User: What is the starting design, and how does it sit on its target?

Expert: It is a nanobody, numbered sequentially along its chain, against a DUF3617 domain-containing protein from Paracoccaceae. The structures and outcomes here are all computed, and none is measured.

Target: MRAALILTLALMASGASAQSLYDGTWTYLDASSCRPGSDAVIRVTGSEIRYYESLCRLSNPVPVRDMGATLYDAECAGEGDTWQHRLMLMRTEEGQLLQLTPGRAQLLNACPADSPAEAPGK

Starting nanobody: QVQLQESGGGLVQAGGSLRLSCTASGRTFSLLSVGWFRQAPGKEREFVATVNLLFDKTDYADSVKGRFTISRDNAKNTVYLQMNSLKPEDTAVYYCAATYAIGSRRASRYRYWGQGTQVTVSS

CDR1 lies against the target's Tyr28 and Arg104. CDR2 covers a patch including the target's Tyr51, Trp83 and His85, beside Asp81. CDR3 reaches from the target's Tyr28 and Leu29 to Tyr52 and Glu53.

User: What does asparagine in place of the nanobody's Leu32 do to binding?

Expert: It improves predicted binding and is carried forward. In CDR1, leucine rested against the target's Tyr28; asparagine hydrogen-bonds to both Tyr28 and Gln106. An amide probably suits these polar partners better.

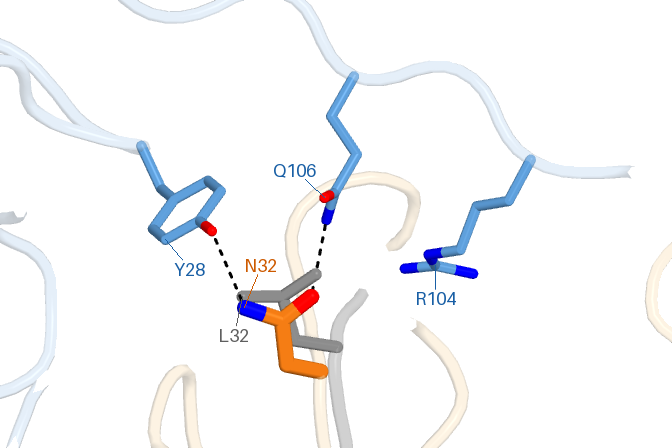
Asparagine in place of Leu32 near the target's Tyr28, Arg104 and Gln106, with the old side chain gray, the new one orange and target residues blue. These views use one predicted model apiece and draw its polar contacts as dashes; some don't hold up in repeat predictions, and the text doesn't count them.

User: Is affinity likely to rise or fall with isoleucine in place of Phe55 and histidine in place of Arg109?

Expert: It is predicted to rise, and both mutations stay. Isoleucine covers less of the target but retains Trp83 and His85. Histidine trades a salt bridge with the target's Glu53 for a hydrogen bond to Glu79. Elsewhere, the nanobody's Tyr100 and Arg111 gain contacts at the target's Asp39. Neither mutation can be credited alone.

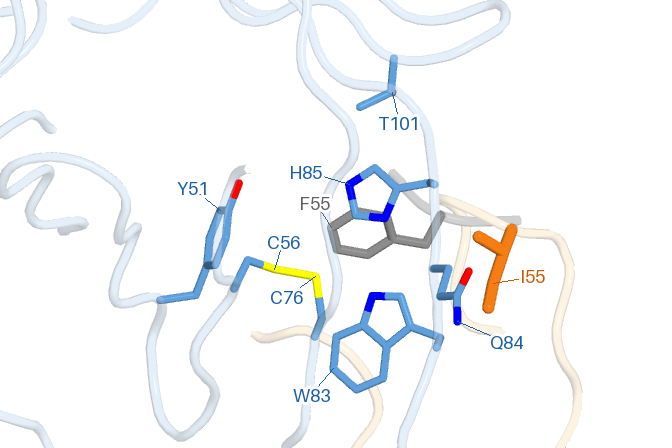
Isoleucine in place of Phe55, with the target's Tyr51, Trp83 and His85.

User: Against the best design so far, is a variant with isoleucine in place of Phe29 and aspartate in place of Leu53 tighter or looser?

Expert: Neither, by prediction, so it is set aside. Position 29 keeps its backbone hydrogen bond to the target's Arg104. Aspartate forms a salt bridge with that arginine, which leucine only grazed, yet the pair brings no net benefit.

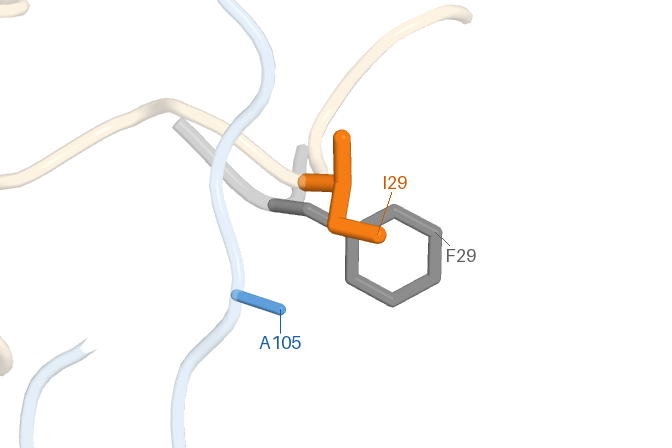
Isoleucine in place of Phe29, by the target's Ala105.

User: How does binding respond to aspartate in place of Ser30 and lysine in place of Thr99?

Expert: Predicted binding is severely impaired. Aspartate retains serine's contacts in CDR1. In CDR3, lysine gives up threonine's hydrogen bond to the target's Asp39 and pairs with Glu53. Its long side chain may fit poorly, though either mutation could be responsible.

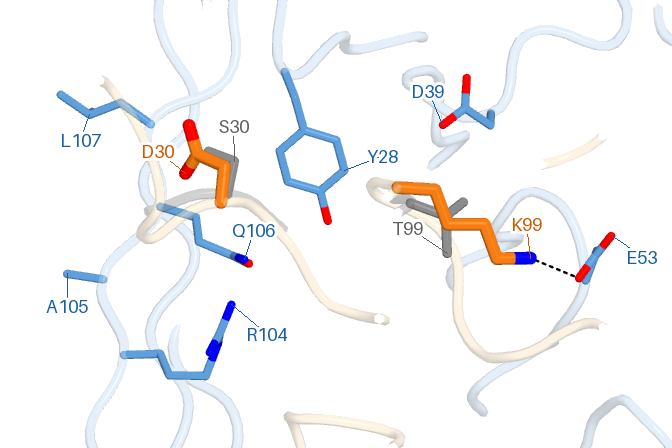
Aspartate in place of Ser30 and lysine in place of Thr99, with the target's Tyr28, Asp39, Glu53 and Gln106.

User: Would asparagine in place of Thr99 gain or lose affinity?

Expert: It is expected to lose a great deal. Asparagine hardly reaches the target's Asp39, and the nanobody's Tyr100 and Arg111 lose hydrogen bonds nearby. Threonine's compact, branched shape may help position this loop.

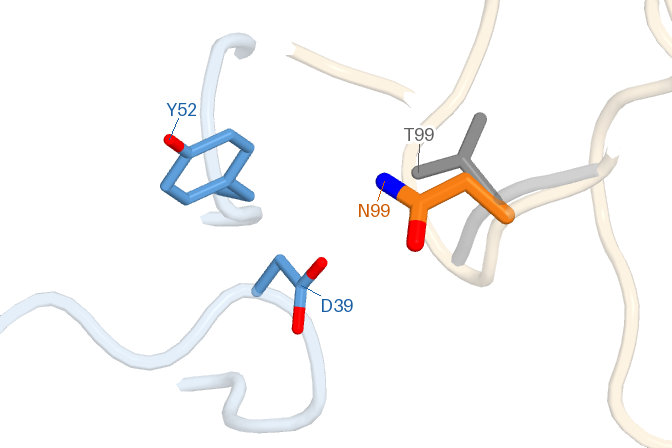
Asparagine in place of Thr99, with the target's Asp39 and Tyr52.

User: Tighter or looser with glycine in place of Tyr100 and lysine in place of Arg111?

Expert: Much looser in the prediction, which finds no reliable binding position. Tyrosine lay against the target's Tyr28, Leu29, Asp39 and Ala40, while arginine bonded to Ser38 and Asp39. Glycine removes the ring and lysine offers fewer hydrogen-bonding options, but their effects cannot be separated.

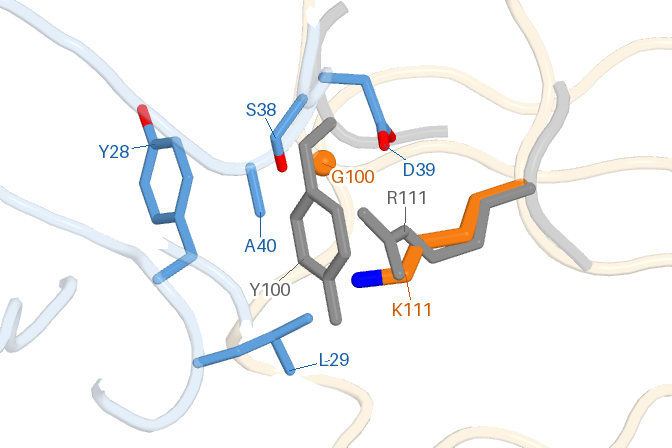
Glycine in place of Tyr100 and lysine in place of Arg111, overlaid on the earlier pose by the target's Tyr28, Leu29, Ser38 and Asp39.

User: What follows from aspartate in place of Leu31 and asparagine in place of Lys57?

Expert: Modelled binding is greatly weakened. Position 31 keeps its backbone bond to the target's Arg104, but position 57 loses its salt bridge with the target's Asp81. That loss is a plausible cause, though the new aspartate may contribute.

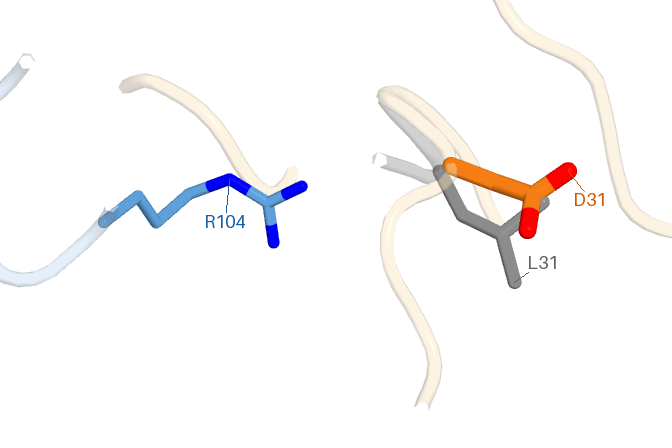
Aspartate in place of Leu31, by the target's Arg104.

User: Does glycine in place of Arg106 gain or lose affinity?

Expert: Probably neither; predicted affinity holds, and arginine stays. It only brushed the target's Glu79 and glycine makes no lasting contact, so this CDR3 side chain seems to contribute little.

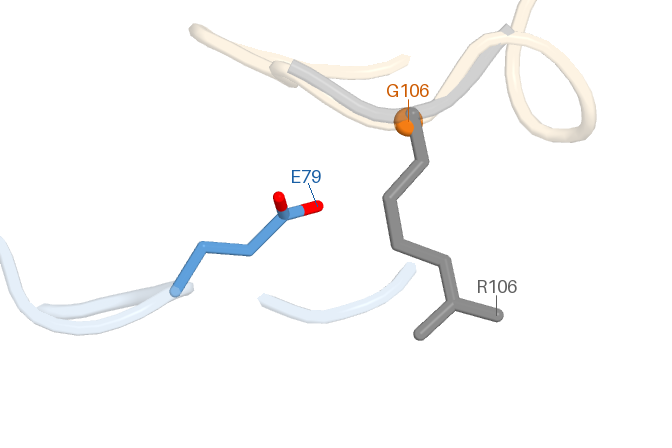
Glycine in place of Arg106, near the target's Glu79.

User: Is the variant with lysine in place of Ser104 and leucine in place of His109 tighter or looser?

Expert: Its predicted affinity about matches the best design so far, which stands. Both old side chains hydrogen-bonded to the target's Glu79. Lysine bonds instead to the target's Ser54 and Glu53 backbone, while leucine still rests on Tyr52 and Glu53. Gains and losses may cancel.

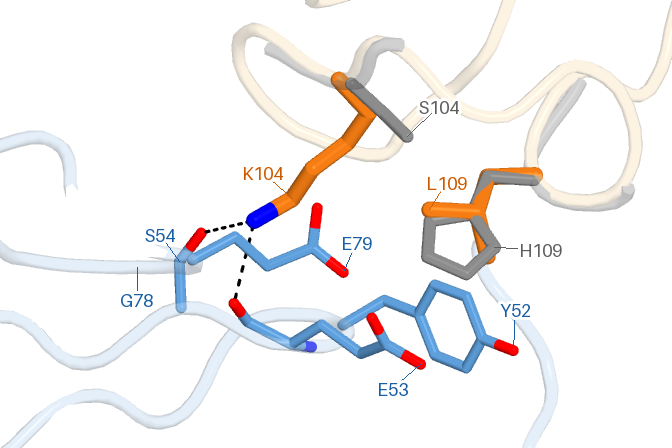
Lysine in place of Ser104 and leucine in place of His109, with the target's Tyr52, Glu53, Ser54 and Glu79.

User: What is the effect of leucine in place of Asn32 and serine in place of Thr99?

Expert: Predicted binding suffers badly. Leucine cannot make asparagine's hydrogen bonds to the target's Tyr28 and Gln106, and serine scarcely contacts Asp39. Given the earlier single mutations at these positions, both probably contribute.

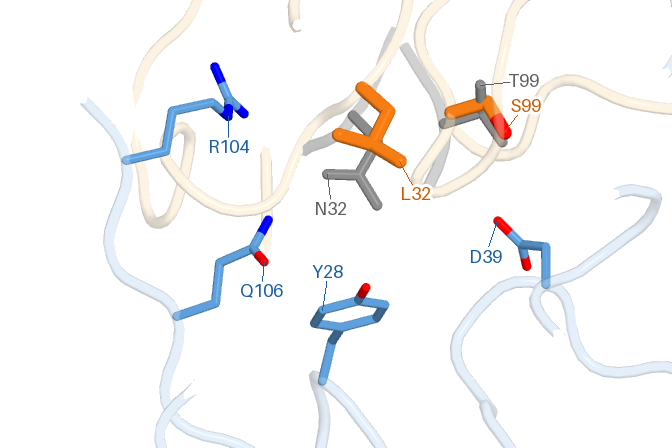
Leucine in place of Asn32 and serine in place of Thr99, with the target's Tyr28, Asp39 and Gln106.

User: Is a gain or a loss likely with tryptophan in place of Asn32 and isoleucine in place of Arg111?

Expert: A large loss is predicted, with no dependable pose. Tryptophan may be too bulky between the target's Tyr28 and Gln106, and isoleucine cannot pair with Asp39 as arginine did. Either could be the cause.

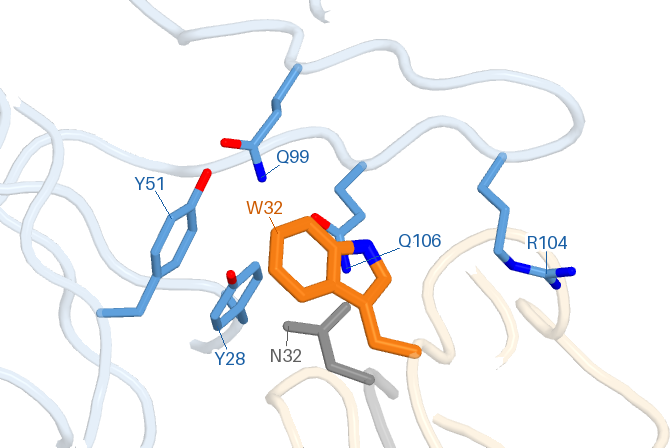
Tryptophan in place of Asn32, with the target's Tyr28, Arg104 and Gln106.

User: Does histidine in place of Tyr100 make a tighter or a looser binder?

Expert: Looser, as modelled. Histidine touches the same target residues and keeps the backbone bond to Asp39, so the contacts do not explain the drop. Its smaller, more polar ring may fit less well.

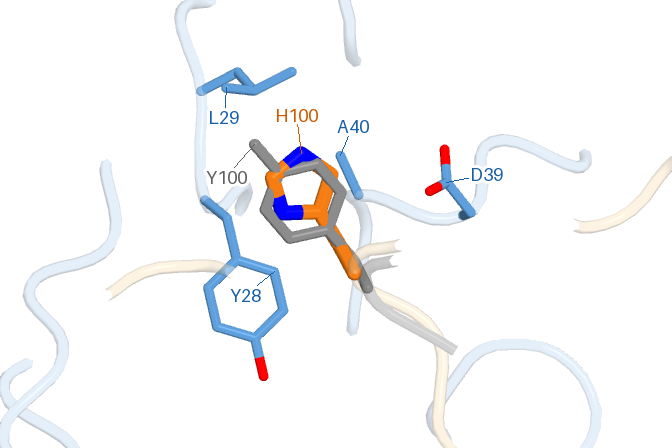
Histidine in place of Tyr100, with the target's Tyr28, Leu29, Asp39 and Ala40.

User: How does binding change with asparagine in place of Phe29, isoleucine in place of Leu54 and leucine in place of Ala107?

Expert: It is predicted to improve, and all three are kept. Position 29 shifts its backbone bond from the target's Arg104 to Gln106. Isoleucine settles against the target's His85 and Thr101, which leucine only skimmed, while position 107 makes no stable contact. Closer packing may help, but no mutation is isolated. The nanobody's Thr99 and Tyr100 lose their hydrogen bonds to the target's Asp39, so these seem dispensable here.

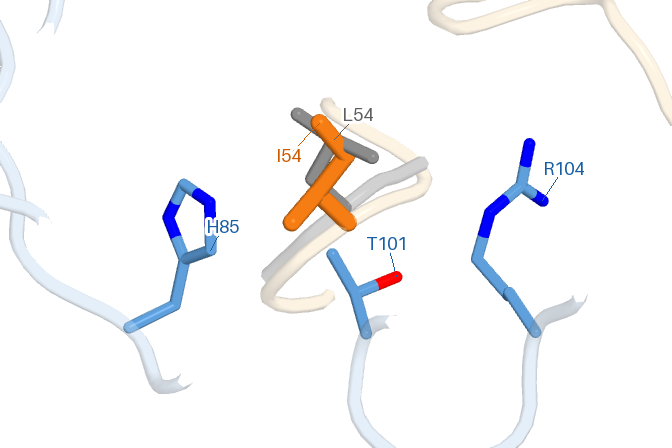
Isoleucine in place of Leu54, with the target's His85, Thr101 and Arg104.

User: Will affinity rise or fall with proline in place of Leu31 and phenylalanine in place of Tyr100?

Expert: It is expected to rise, and both are carried forward. Proline keeps the backbone bond to the target's Arg104 and may stiffen CDR1. Phenylalanine retains tyrosine's packing and regains the backbone bond to the target's Asp39, suggesting the hydroxyl is unnecessary. The credit could belong to either.

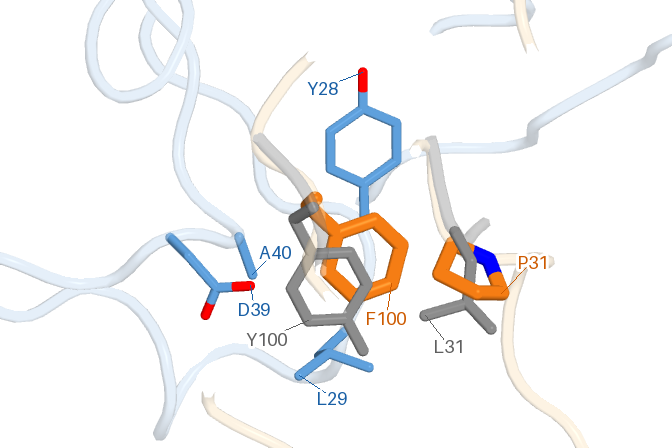
Proline in place of Leu31 and phenylalanine in place of Tyr100, with the target's Tyr28, Leu29, Asp39 and Ala40.

User: Tighter or looser with tryptophan in place of Phe100 and valine in place of Ile102?

Expert: Predicted to be looser. Tryptophan keeps phenylalanine's partners, and valine, like isoleucine, meets the target's Tyr51 and Trp83. The nanobody's Thr28 and Ile54 lose some packing, perhaps reflecting a poorer fit, but the cause is unclear.

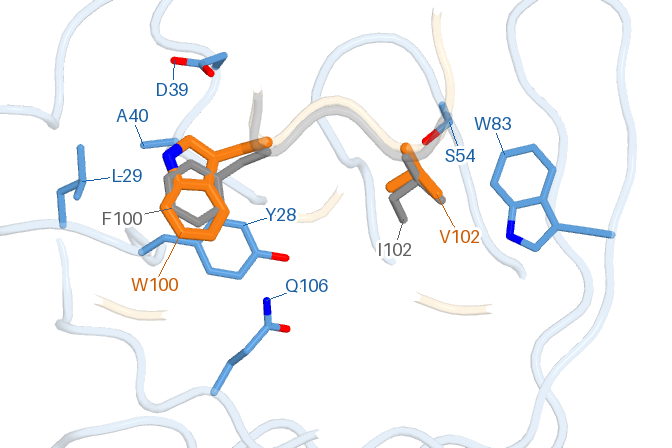
Tryptophan in place of Phe100 and valine in place of Ile102, with the target's Tyr28, Leu29, Asp39 and Trp83.

User: What happens with leucine in place of Asn29 and threonine in place of Arg111?

Expert: Computed binding is impaired. Asparagine had come to hydrogen-bond with the target's backbone at Tyr28 and Leu107; leucine makes no lasting contact. Threonine bonds to the target's Asp39 but loses arginine's reach to Gly37 and Tyr52. Either loss may matter.

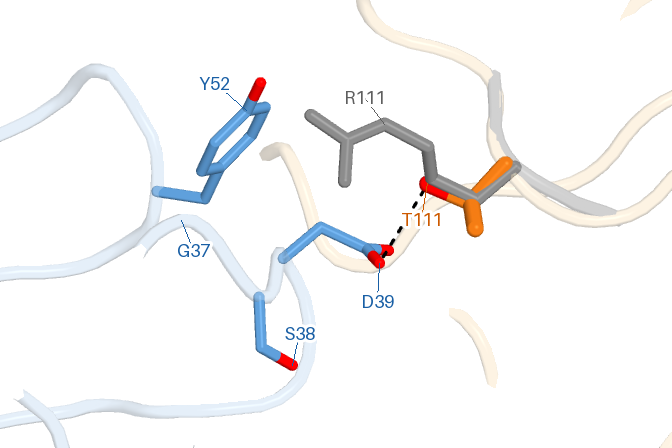
Threonine in place of Arg111, with the target's Gly37, Asp39 and Tyr52.

User: Is affinity gained or lost with arginine in place of Phe100 and leucine in place of His109?

Expert: Much is lost, according to the prediction. Arginine forms a salt bridge with the target's Asp39 but leaves Leu29, and leucine leaves Tyr52. The nanobody's Asn32 also loses its bonds to the target's Tyr28 and Gln106. Leucine was tolerated in an earlier pairing, which points tentatively to arginine.

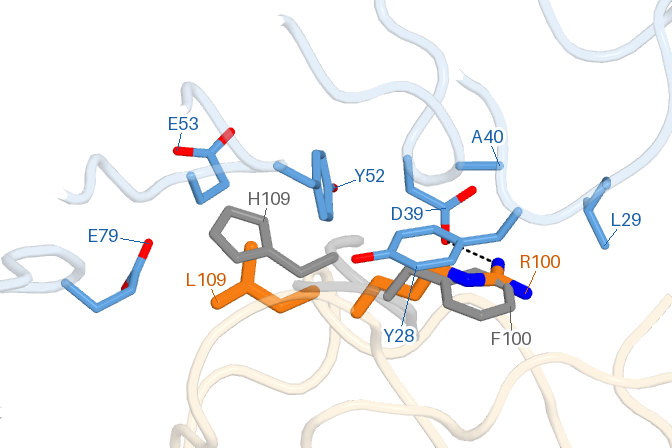
Arginine in place of Phe100 and leucine in place of His109, with the target's Leu29, Asp39, Tyr52 and Glu53.

User: Which design is best overall, and what does this target want?

Expert: The best is the variant that added Pro31 and Phe100, which also carries Asn29, Asn32, Ile54, Ile55, Leu107 and His109. Its predicted binding is far better than the start's, with a confidently modelled interface.

Final nanobody: QVQLQESGGGLVQAGGSLRLSCTASGRTNSPNSVGWFRQAPGKEREFVATVNLIIDKTDYADSVKGRFTISRDNAKNTVYLQMNSLKPEDTAVYYCAATFAIGSRRLSHYRYWGQGTQVTVSS

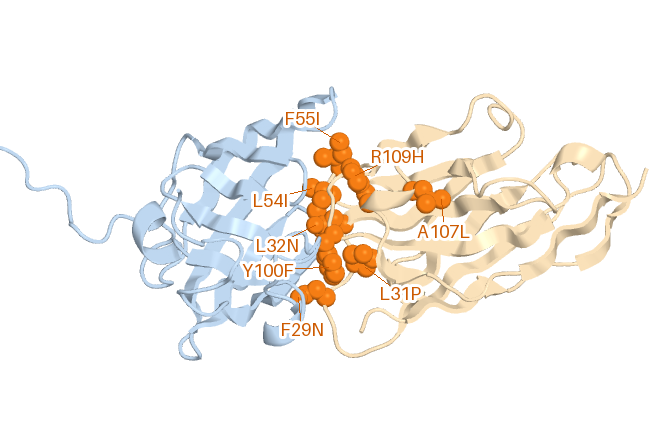
The whole final complex, with the target pale blue, the nanobody pale orange and the side chains that differ from the start as orange spheres.

In CDR1, the predictions favor asparagine at 32, and probably at 29, hydrogen-bonding around the target's Tyr28 and Gln106. In CDR2, they favor branched hydrophobic residues at 54 and 55 against the target's His85, Thr101 and Trp83, with Lys57 facing Asp81. In CDR3, they favor threonine at 99, a phenylalanine or tyrosine ring at 100 over the target's Tyr28 and Leu29, and arginine at 111 beside the target's Asp39. Several of these preferences rest on combined mutations.

The predictions argue against hydrophobic residues at 32, replacing Thr99 or Arg111, and smaller, larger or charged substitutes for the ring at 100. They also give no reason to chase salt bridges alone, since variants adding one at 53, 99 or 100 fare no better.